The target is a PAAR motif-containing protein.

Target sequence: MSDEQAQWQLVEYEGFEIHVAPSVKGQTEQHSPQPGDRFTYVGYVCHPGADPKLPGHSVPFHADGEETFKSADDALYEGVHVGRSIIDGTHPDLTVLPLVTGGT

Starting binder: SPPPPSPEARERAKEAVRAFMRADSREELIAVRDYLERNEREFRFFFGDSLFNLIMRQLDRAIAAA

Predicted starting complex, target first:
């Protein structure tokens, strides 16, 4: 995980962690975006310090398949907004409630 | 200070959130809210105040929308 992975950002919100990574859609070079590149995002919400690789320990999310952004910053800000909506309970499809009921 | 609640209370708190997730009517949602309120002290201990308040806010939104 090095030159191909965008830098992950962490935002603390309402006692959860929101992790978002912007990325170049479709045309990836090792270090810098080029003019005309489009951006998207992936992310997840989890409890503080949780391992997102463990089943049920994160709520993953991503941009809708046709949604793109002209800059990494725009993709990042939208990804954070989506993460907040999952926590607030205003997201149409995703919620943090499975993180509350998980574990033994 | 009071002792921590039992493991059974922890599981009851999780069961209440599962009931929230599965409720199909305003009446069922209100029943979950009443149960959480009756057990607020115990369940705040497990969830923490912030998470408990967040659960209650989401539940109130679901009731309003039902």
């Amino acid at each position: 995980m090095s030159d191909e992975q965008a830098q992950w950002q962490l935002v603390e919100y309402e006692g959860f962690e929101i992790h978002v990574a912007p990325s170049v859609k479709g045309q990836t070079e090792q270090h810098s975006p080029q003019p005309g590149d489009r951006f998207t995002y992936v992310g997840y919400v989890c409890h503080p310090g949780a391992d997102p690789k463990l089943p049920g320990h994160s709520v993953p999310f991503h941009a809708d398949g046709e949604e793109t952004f002209k800059s990494a910053d725009d993709a990042l800000y939208e990804g954070v907004h989506v993460g907040r909506s999952i926590i607030d309970g205003t997201h149409p499809d995703l919620t943090v409630l499975p993180l509350v009921t998980g574990g033994t | 200070s009071p002792p921590p609640p039992s493991p059974e209370a922890r599981e009851r708190a999780k069961e209440a959130v599962r009931a929230f997730m599965r409720a199909d009517s305003r009446e069922e949602l209100i029943a979950v809210r009443d149960y959480l309120e009756r057990n607020e002290r115990e369940f705040r201990f497990f969830f923490g105040d912030s998470l408990f308040n967040l659960i209650m806010r989401q539940l109130d939104r679901a009731i309003a929308a039902a």

Every structure and outcome described here is a computed prediction, not a measurement.

## Candidate 1

Should M21W+R61H be considered a downgrade from the starting binder, our first reference? Yes, a large predicted downgrade.

In the reference, binder M21 rests on target L97 and P98, while binder R61 hydrogen-bonds to the backbone of target D88. The candidate cannot be placed reliably on the target. Tryptophan may be too bulky, or histidine too short to keep the bond.

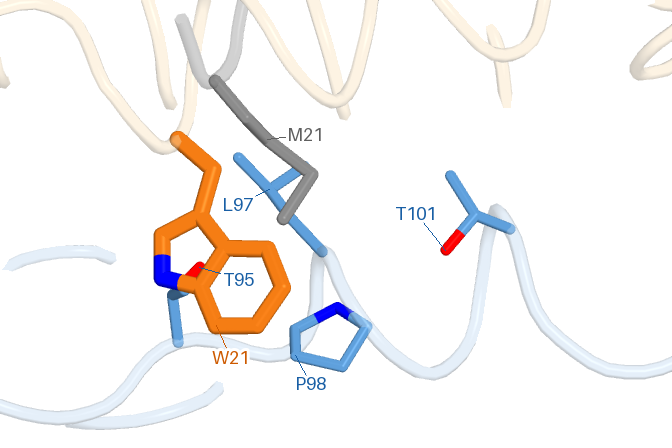
M21W near target T95, L97, P98 and T101, with the old side chain gray, the new one orange and target residues blue. These views use one predicted model apiece and draw its polar contacts as dashes; the text follows the consensus of the predictions, so the two can differ.

## Candidate 2

Does I30E+Q58N weaken or strengthen the association with the target? It is predicted to strengthen it.

Binder position 30 has no steady target contact before or after. On helix 3, Q58 hydrogen-bonds to the backbone of target I87; the shorter N58 keeps that bond and adds one to the backbone of G89. Binder R61 also gains contact with target T90. Asparagine plausibly fits this backbone better, though I30E may contribute. Both substitutions enter the reference.

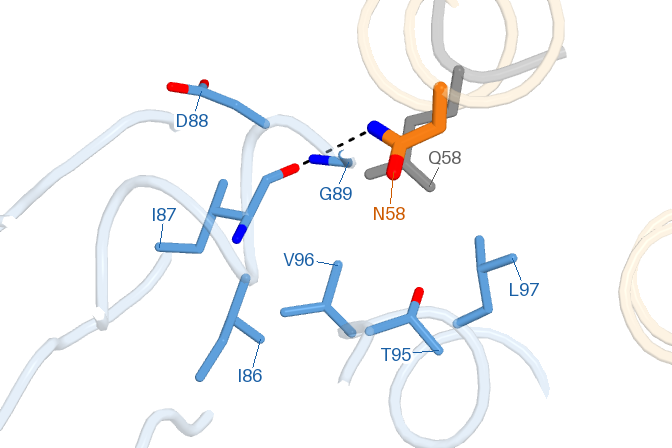
Q58N beside target I87, D88 and G89.

## Candidate 3

True or false: V17L+N58Q strengthens binding? False; predicted binding gets much weaker.

V17, on binder helix 1, nestles against target L97, V100 and T101, where leucine may need too much room. N58Q reverses the shortening at position 58. With no dependable arrangement for the candidate, either could be responsible.

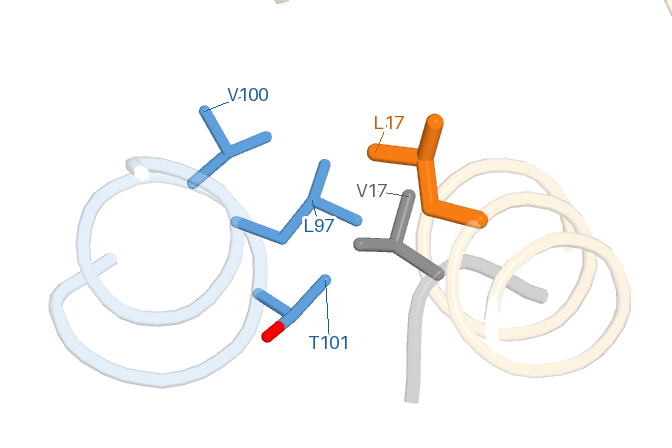
V17L among target L97, V100 and T101.

## Candidate 4

Would you expect V17L+L54W to improve, impair or maintain binding? It likely impairs binding severely.

L54, on binder helix 3, lies against target F16 and I87. Both substitutions enlarge hydrophobic side chains that already touch the target, so crowding is a reasonable guess, although the modelled complex is too uncertain to show it.

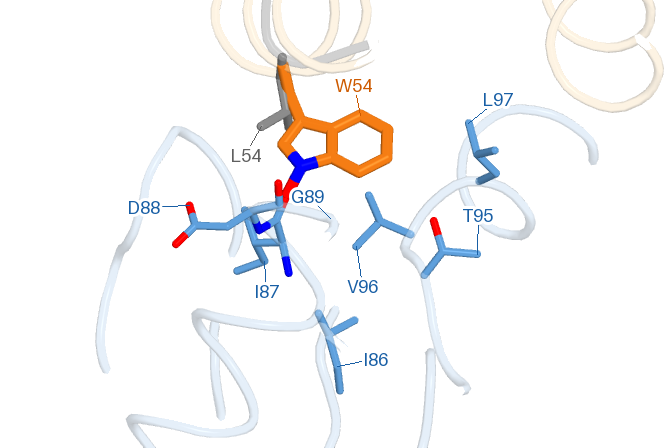
L54W near target I86, I87 and L97.

## Candidate 5

Is R10E+L51Q a step down from the reference? Yes, a predicted step down.

Binder R10 only grazes target T104, and E10 makes no lasting contact. On helix 3, L51 touches target F16 and V100, whereas Q51 keeps only V100. Binder I55 gains contact with target V100, and binder R18 loses its packing against T101. A polar amide is probably a poorer partner for the F16 ring, though the charge reversal may also matter.

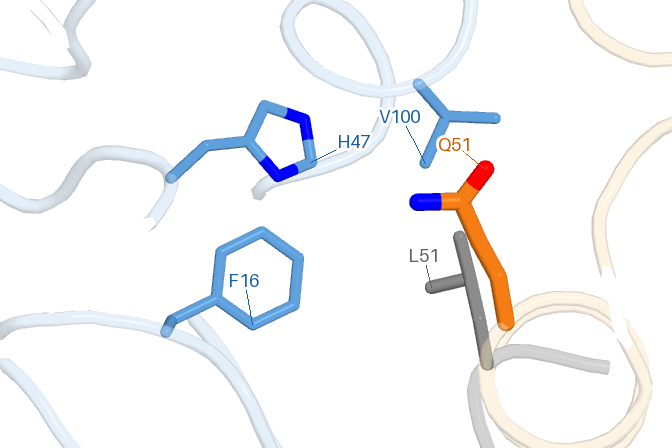
L51Q with target F16, H47 and V100.

## Candidate 6

Does K14L+N58Q loosen or tighten the association? It loosens it, according to the prediction.

K14, on binder helix 1, hydrogen-bonds to the backbone of target G102 and touches T104; L14 merely brushes V100 and T101. Binder Q58 keeps the bond to target I87 but loses the one to G89. Either lost bond could explain the decline.

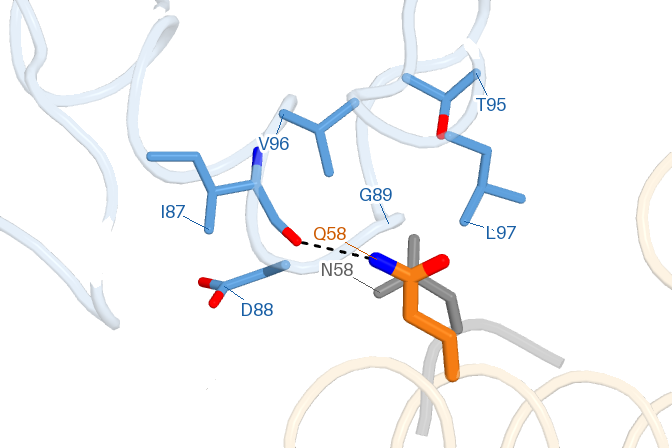
N58Q beside target I87, D88 and G89.

## Candidate 7

True or false: P7A+N58Q improves binding? False; computed binding is far weaker.

Neither proline nor alanine at binder position 7 steadily touches the target. Binder Q58 again loses the backbone bond to target G89, this time gaining a hydrogen bond to T95. That appears a poor exchange, but the contacts do not explain the size of the drop.

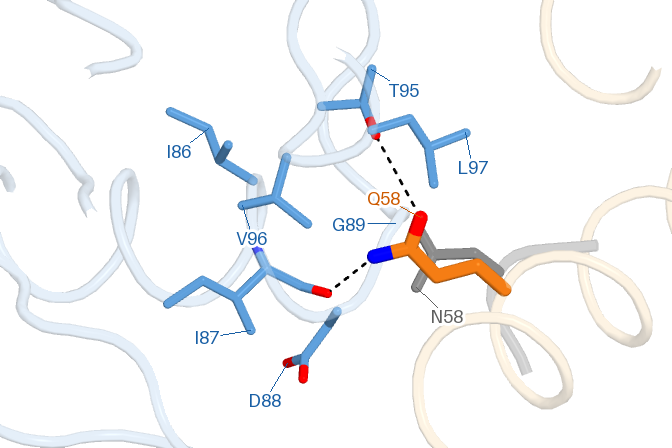
N58Q with target I87, G89 and T95.

## Candidate 8

Is K14L+R61Y likely to improve, impair or maintain binding? It is predicted to improve binding greatly.

Binder L14 again gives up the bond to target G102. On helix 3, Y61 loses arginine's bond to the target D88 backbone and lies against G89 and T90. Meanwhile, binder R57 gains a salt bridge with D88, and binder N58 adds a bond to that residue's backbone.

A flat ring may suit the exposed backbone at a glycine while letting its neighbours engage D88, but neither substitution is tested alone. Both are carried into the new reference.

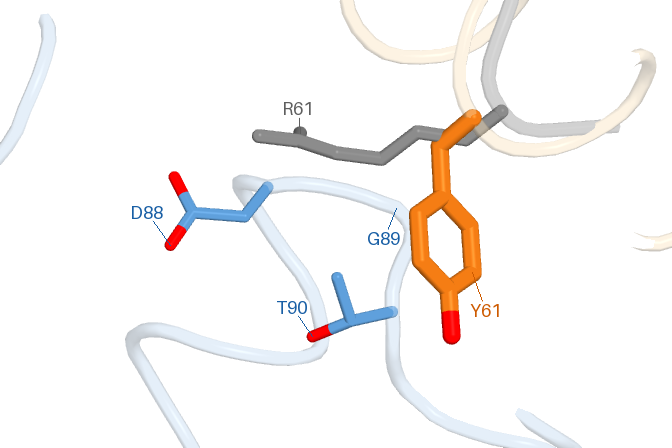
R61Y beside target D88, G89 and T90.

## Candidate 9

Should I55M+Y61Q count as a downgrade? Yes, a steep one in the prediction.

Binder I55 only skims target V100, while Y61 covers target G89 and T90. The candidate finds no convincing placement. Losing the ring may be costly, or the longer methionine may disturb nearby packing.

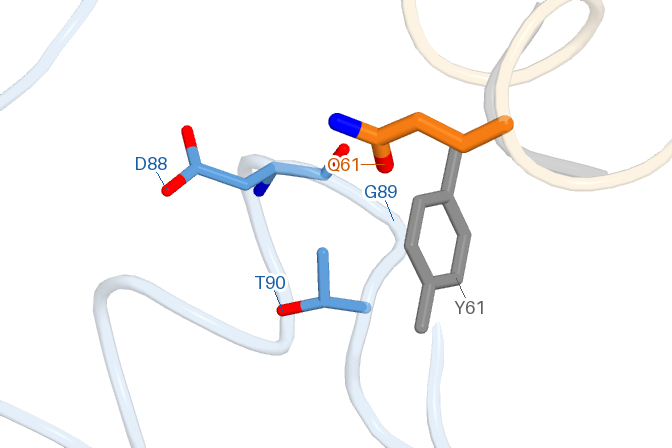
Y61Q laid onto the reference's pose, near target D88, G89 and T90.

## Candidate 10

Does M21W+F47L weaken or strengthen the association? It sharply weakens the modelled association.

Binder M21 meets target L97 and P98, and F47, on helix 2, meets target V100. The new contacts are uncertain. M21W again accompanies a large loss, suggesting a poor fit for tryptophan, but the smaller L47 might also fall short of V100.

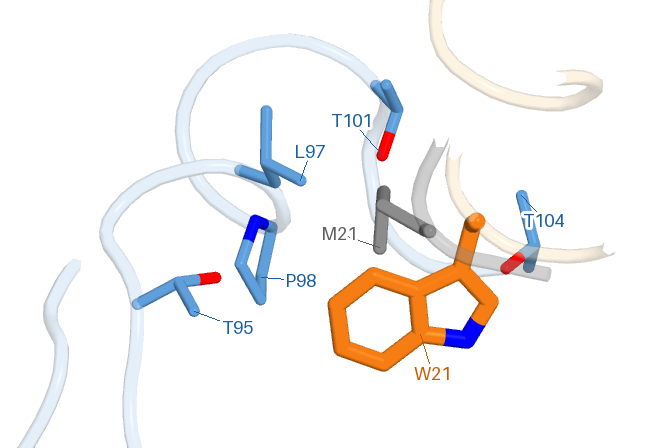
M21W near target L97, P98 and T101.

## Candidate 11

True or false: M21Q+Y61Q strengthens binding? False; binding is expected to be much weaker.

Binder Q21 keeps contact with target L97 but loses P98. Binder Q61 still touches target G89 and T90, yet the neighbouring N58 loses its bond to the D88 backbone. Glutamine can reach both sites, but may lack methionine's nonpolar surface at one and tyrosine's broad face at the other.

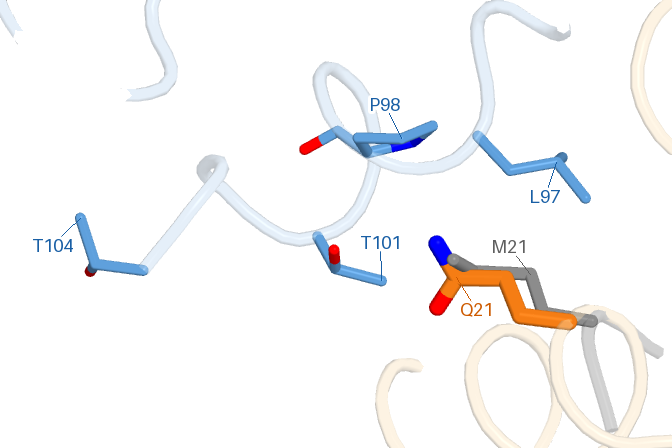
M21Q beside target L97 and P98.

## Candidate 12

What is your estimate for V17H+R18H: improved, impaired or maintained binding? Likely impaired, by a wide margin.

Binder V17 sits against target L97, V100 and T101, while R18 has only a glancing contact with T101. No trustworthy complex emerges. A larger, polar ring in valine's largely hydrophobic site seems the likelier cause, though R18H is not excluded.

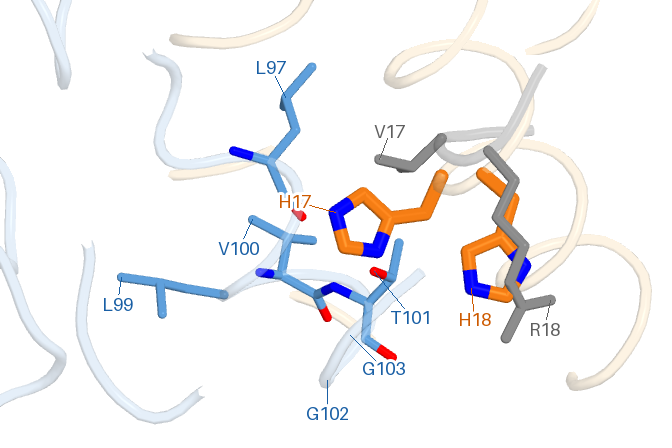
V17H+R18H laid onto the reference's pose, near target L97, V100 and T101.

## Candidate 13

Would F45R+N58Q be a downgrade from the reference? Yes, a major predicted downgrade.

Position 45, on binder helix 2, makes no steady target contact in either form. Binder Q58 keeps the backbone bond to target I87 and reaches T95, but loses the bonds to D88 and G89. Its extra length probably misplaces the amide, and F45R could also affect the binder's own fold.

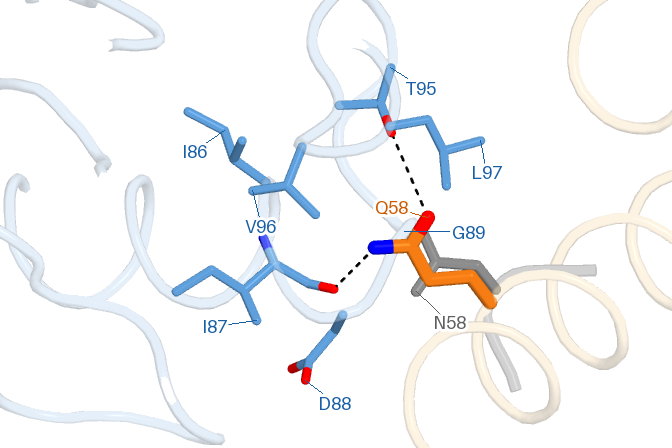
N58Q with target I87, D88, G89 and T95.

## Candidate 14

Does F20V+N58D strengthen or weaken the association? It is predicted to weaken it greatly.

The candidate's position on the target is unresolved, so explanations are tentative. F20, on binder helix 1, leans on target L97, which valine may not reach. Aspartate matches asparagine in size, but cannot donate hydrogen bonds to backbone carbonyls and brings negative charge near target D88.

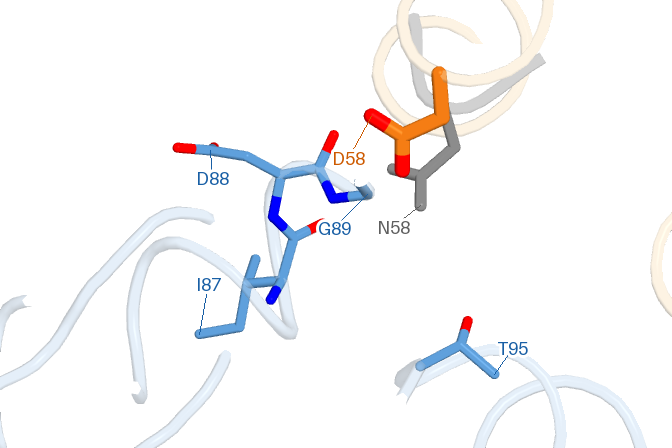
N58D laid onto the reference's pose, beside target I87, D88 and G89.

## Candidate 15

True or false: F20W+L51M tightens binding? False; modelled binding falls steeply.

Binder F20 contacts target L97, and binder L51 spans target F16 and V100. Both replacements remain hydrophobic, yet no reliable placement results. This suggests that shape matters at one or both positions.

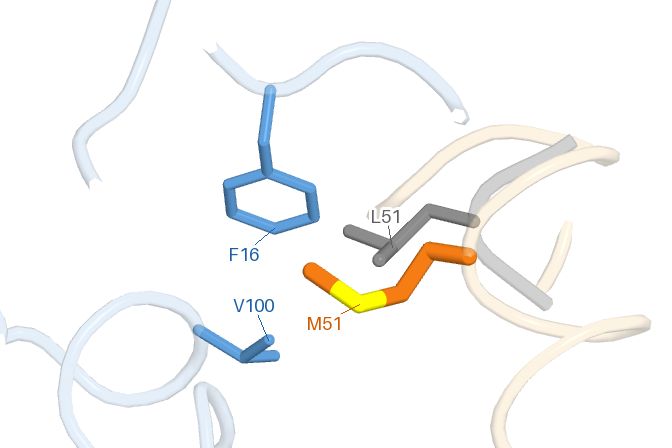
L51M laid onto the reference's pose, with target F16 and V100.

## Candidate 16

Should F46L+N58Q improve, impair or maintain binding? It likely impairs binding heavily.

Neither F46 nor L46, on binder helix 2, holds a target contact. Binder Q58 still touches target D88 and G89, but hydrogen-bonds only to I87. Every candidate restoring this glutamine fares worse, which points to the lost backbone bonding, although another substitution always accompanies it.

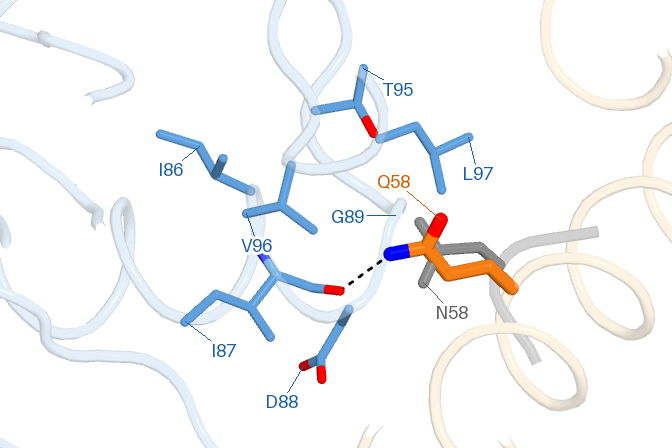
N58Q near target I87, D88 and G89.

## What the target wants

The best design is candidate 8, which carries K14L+I30E+Q58N+R61Y and is predicted to bind far better than the start, with a confidently modelled interface.

Final binder: SPPPPSPEARERALEAVRAFMRADSREELEAVRDYLERNEREFRFFFGDSLFNLIMRNLDYAIAAA

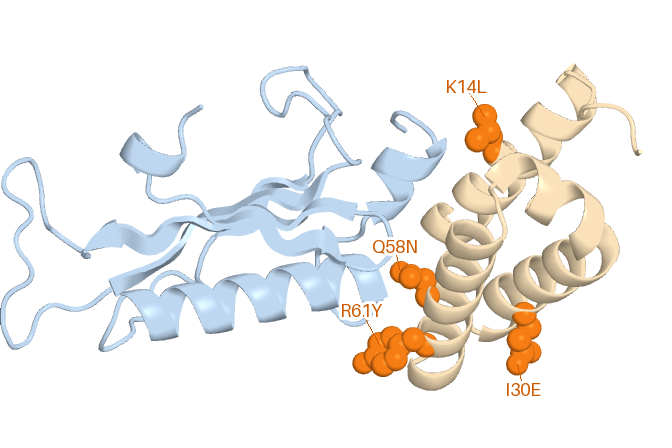
The final complex, with the target pale blue, the binder pale orange and side chains that differ from the start as orange spheres.

The predictions favor a closely fitted hydrophobic face. Binder V17, F20 and M21 gather around target L97, with V17 also reaching V100 and T101, and M21 reaching P98. Binder F47 and L51 meet target V100, while L51 and L54 cover F16 and L54 touches I87.

Beside that face, they favor a short amide at binder position 58 to bond with the backbone of target I87, D88 and G89. The best design also has a positive side chain at 57, pairing with target E14 and D88, and an aromatic ring at 61, lying over G89 and T90. Binder L14 and E30 have little or no target contact, and their separate value is unknown.

The predictions argue against extra bulk at binder positions 17, 20, 21 and 54, smaller side chains at 20 and 47, polar ones at 17, 21 and 51, glutamine or aspartate at 58, and glutamine at 61. Each of these preferences is inferred from substitutions made in pairs.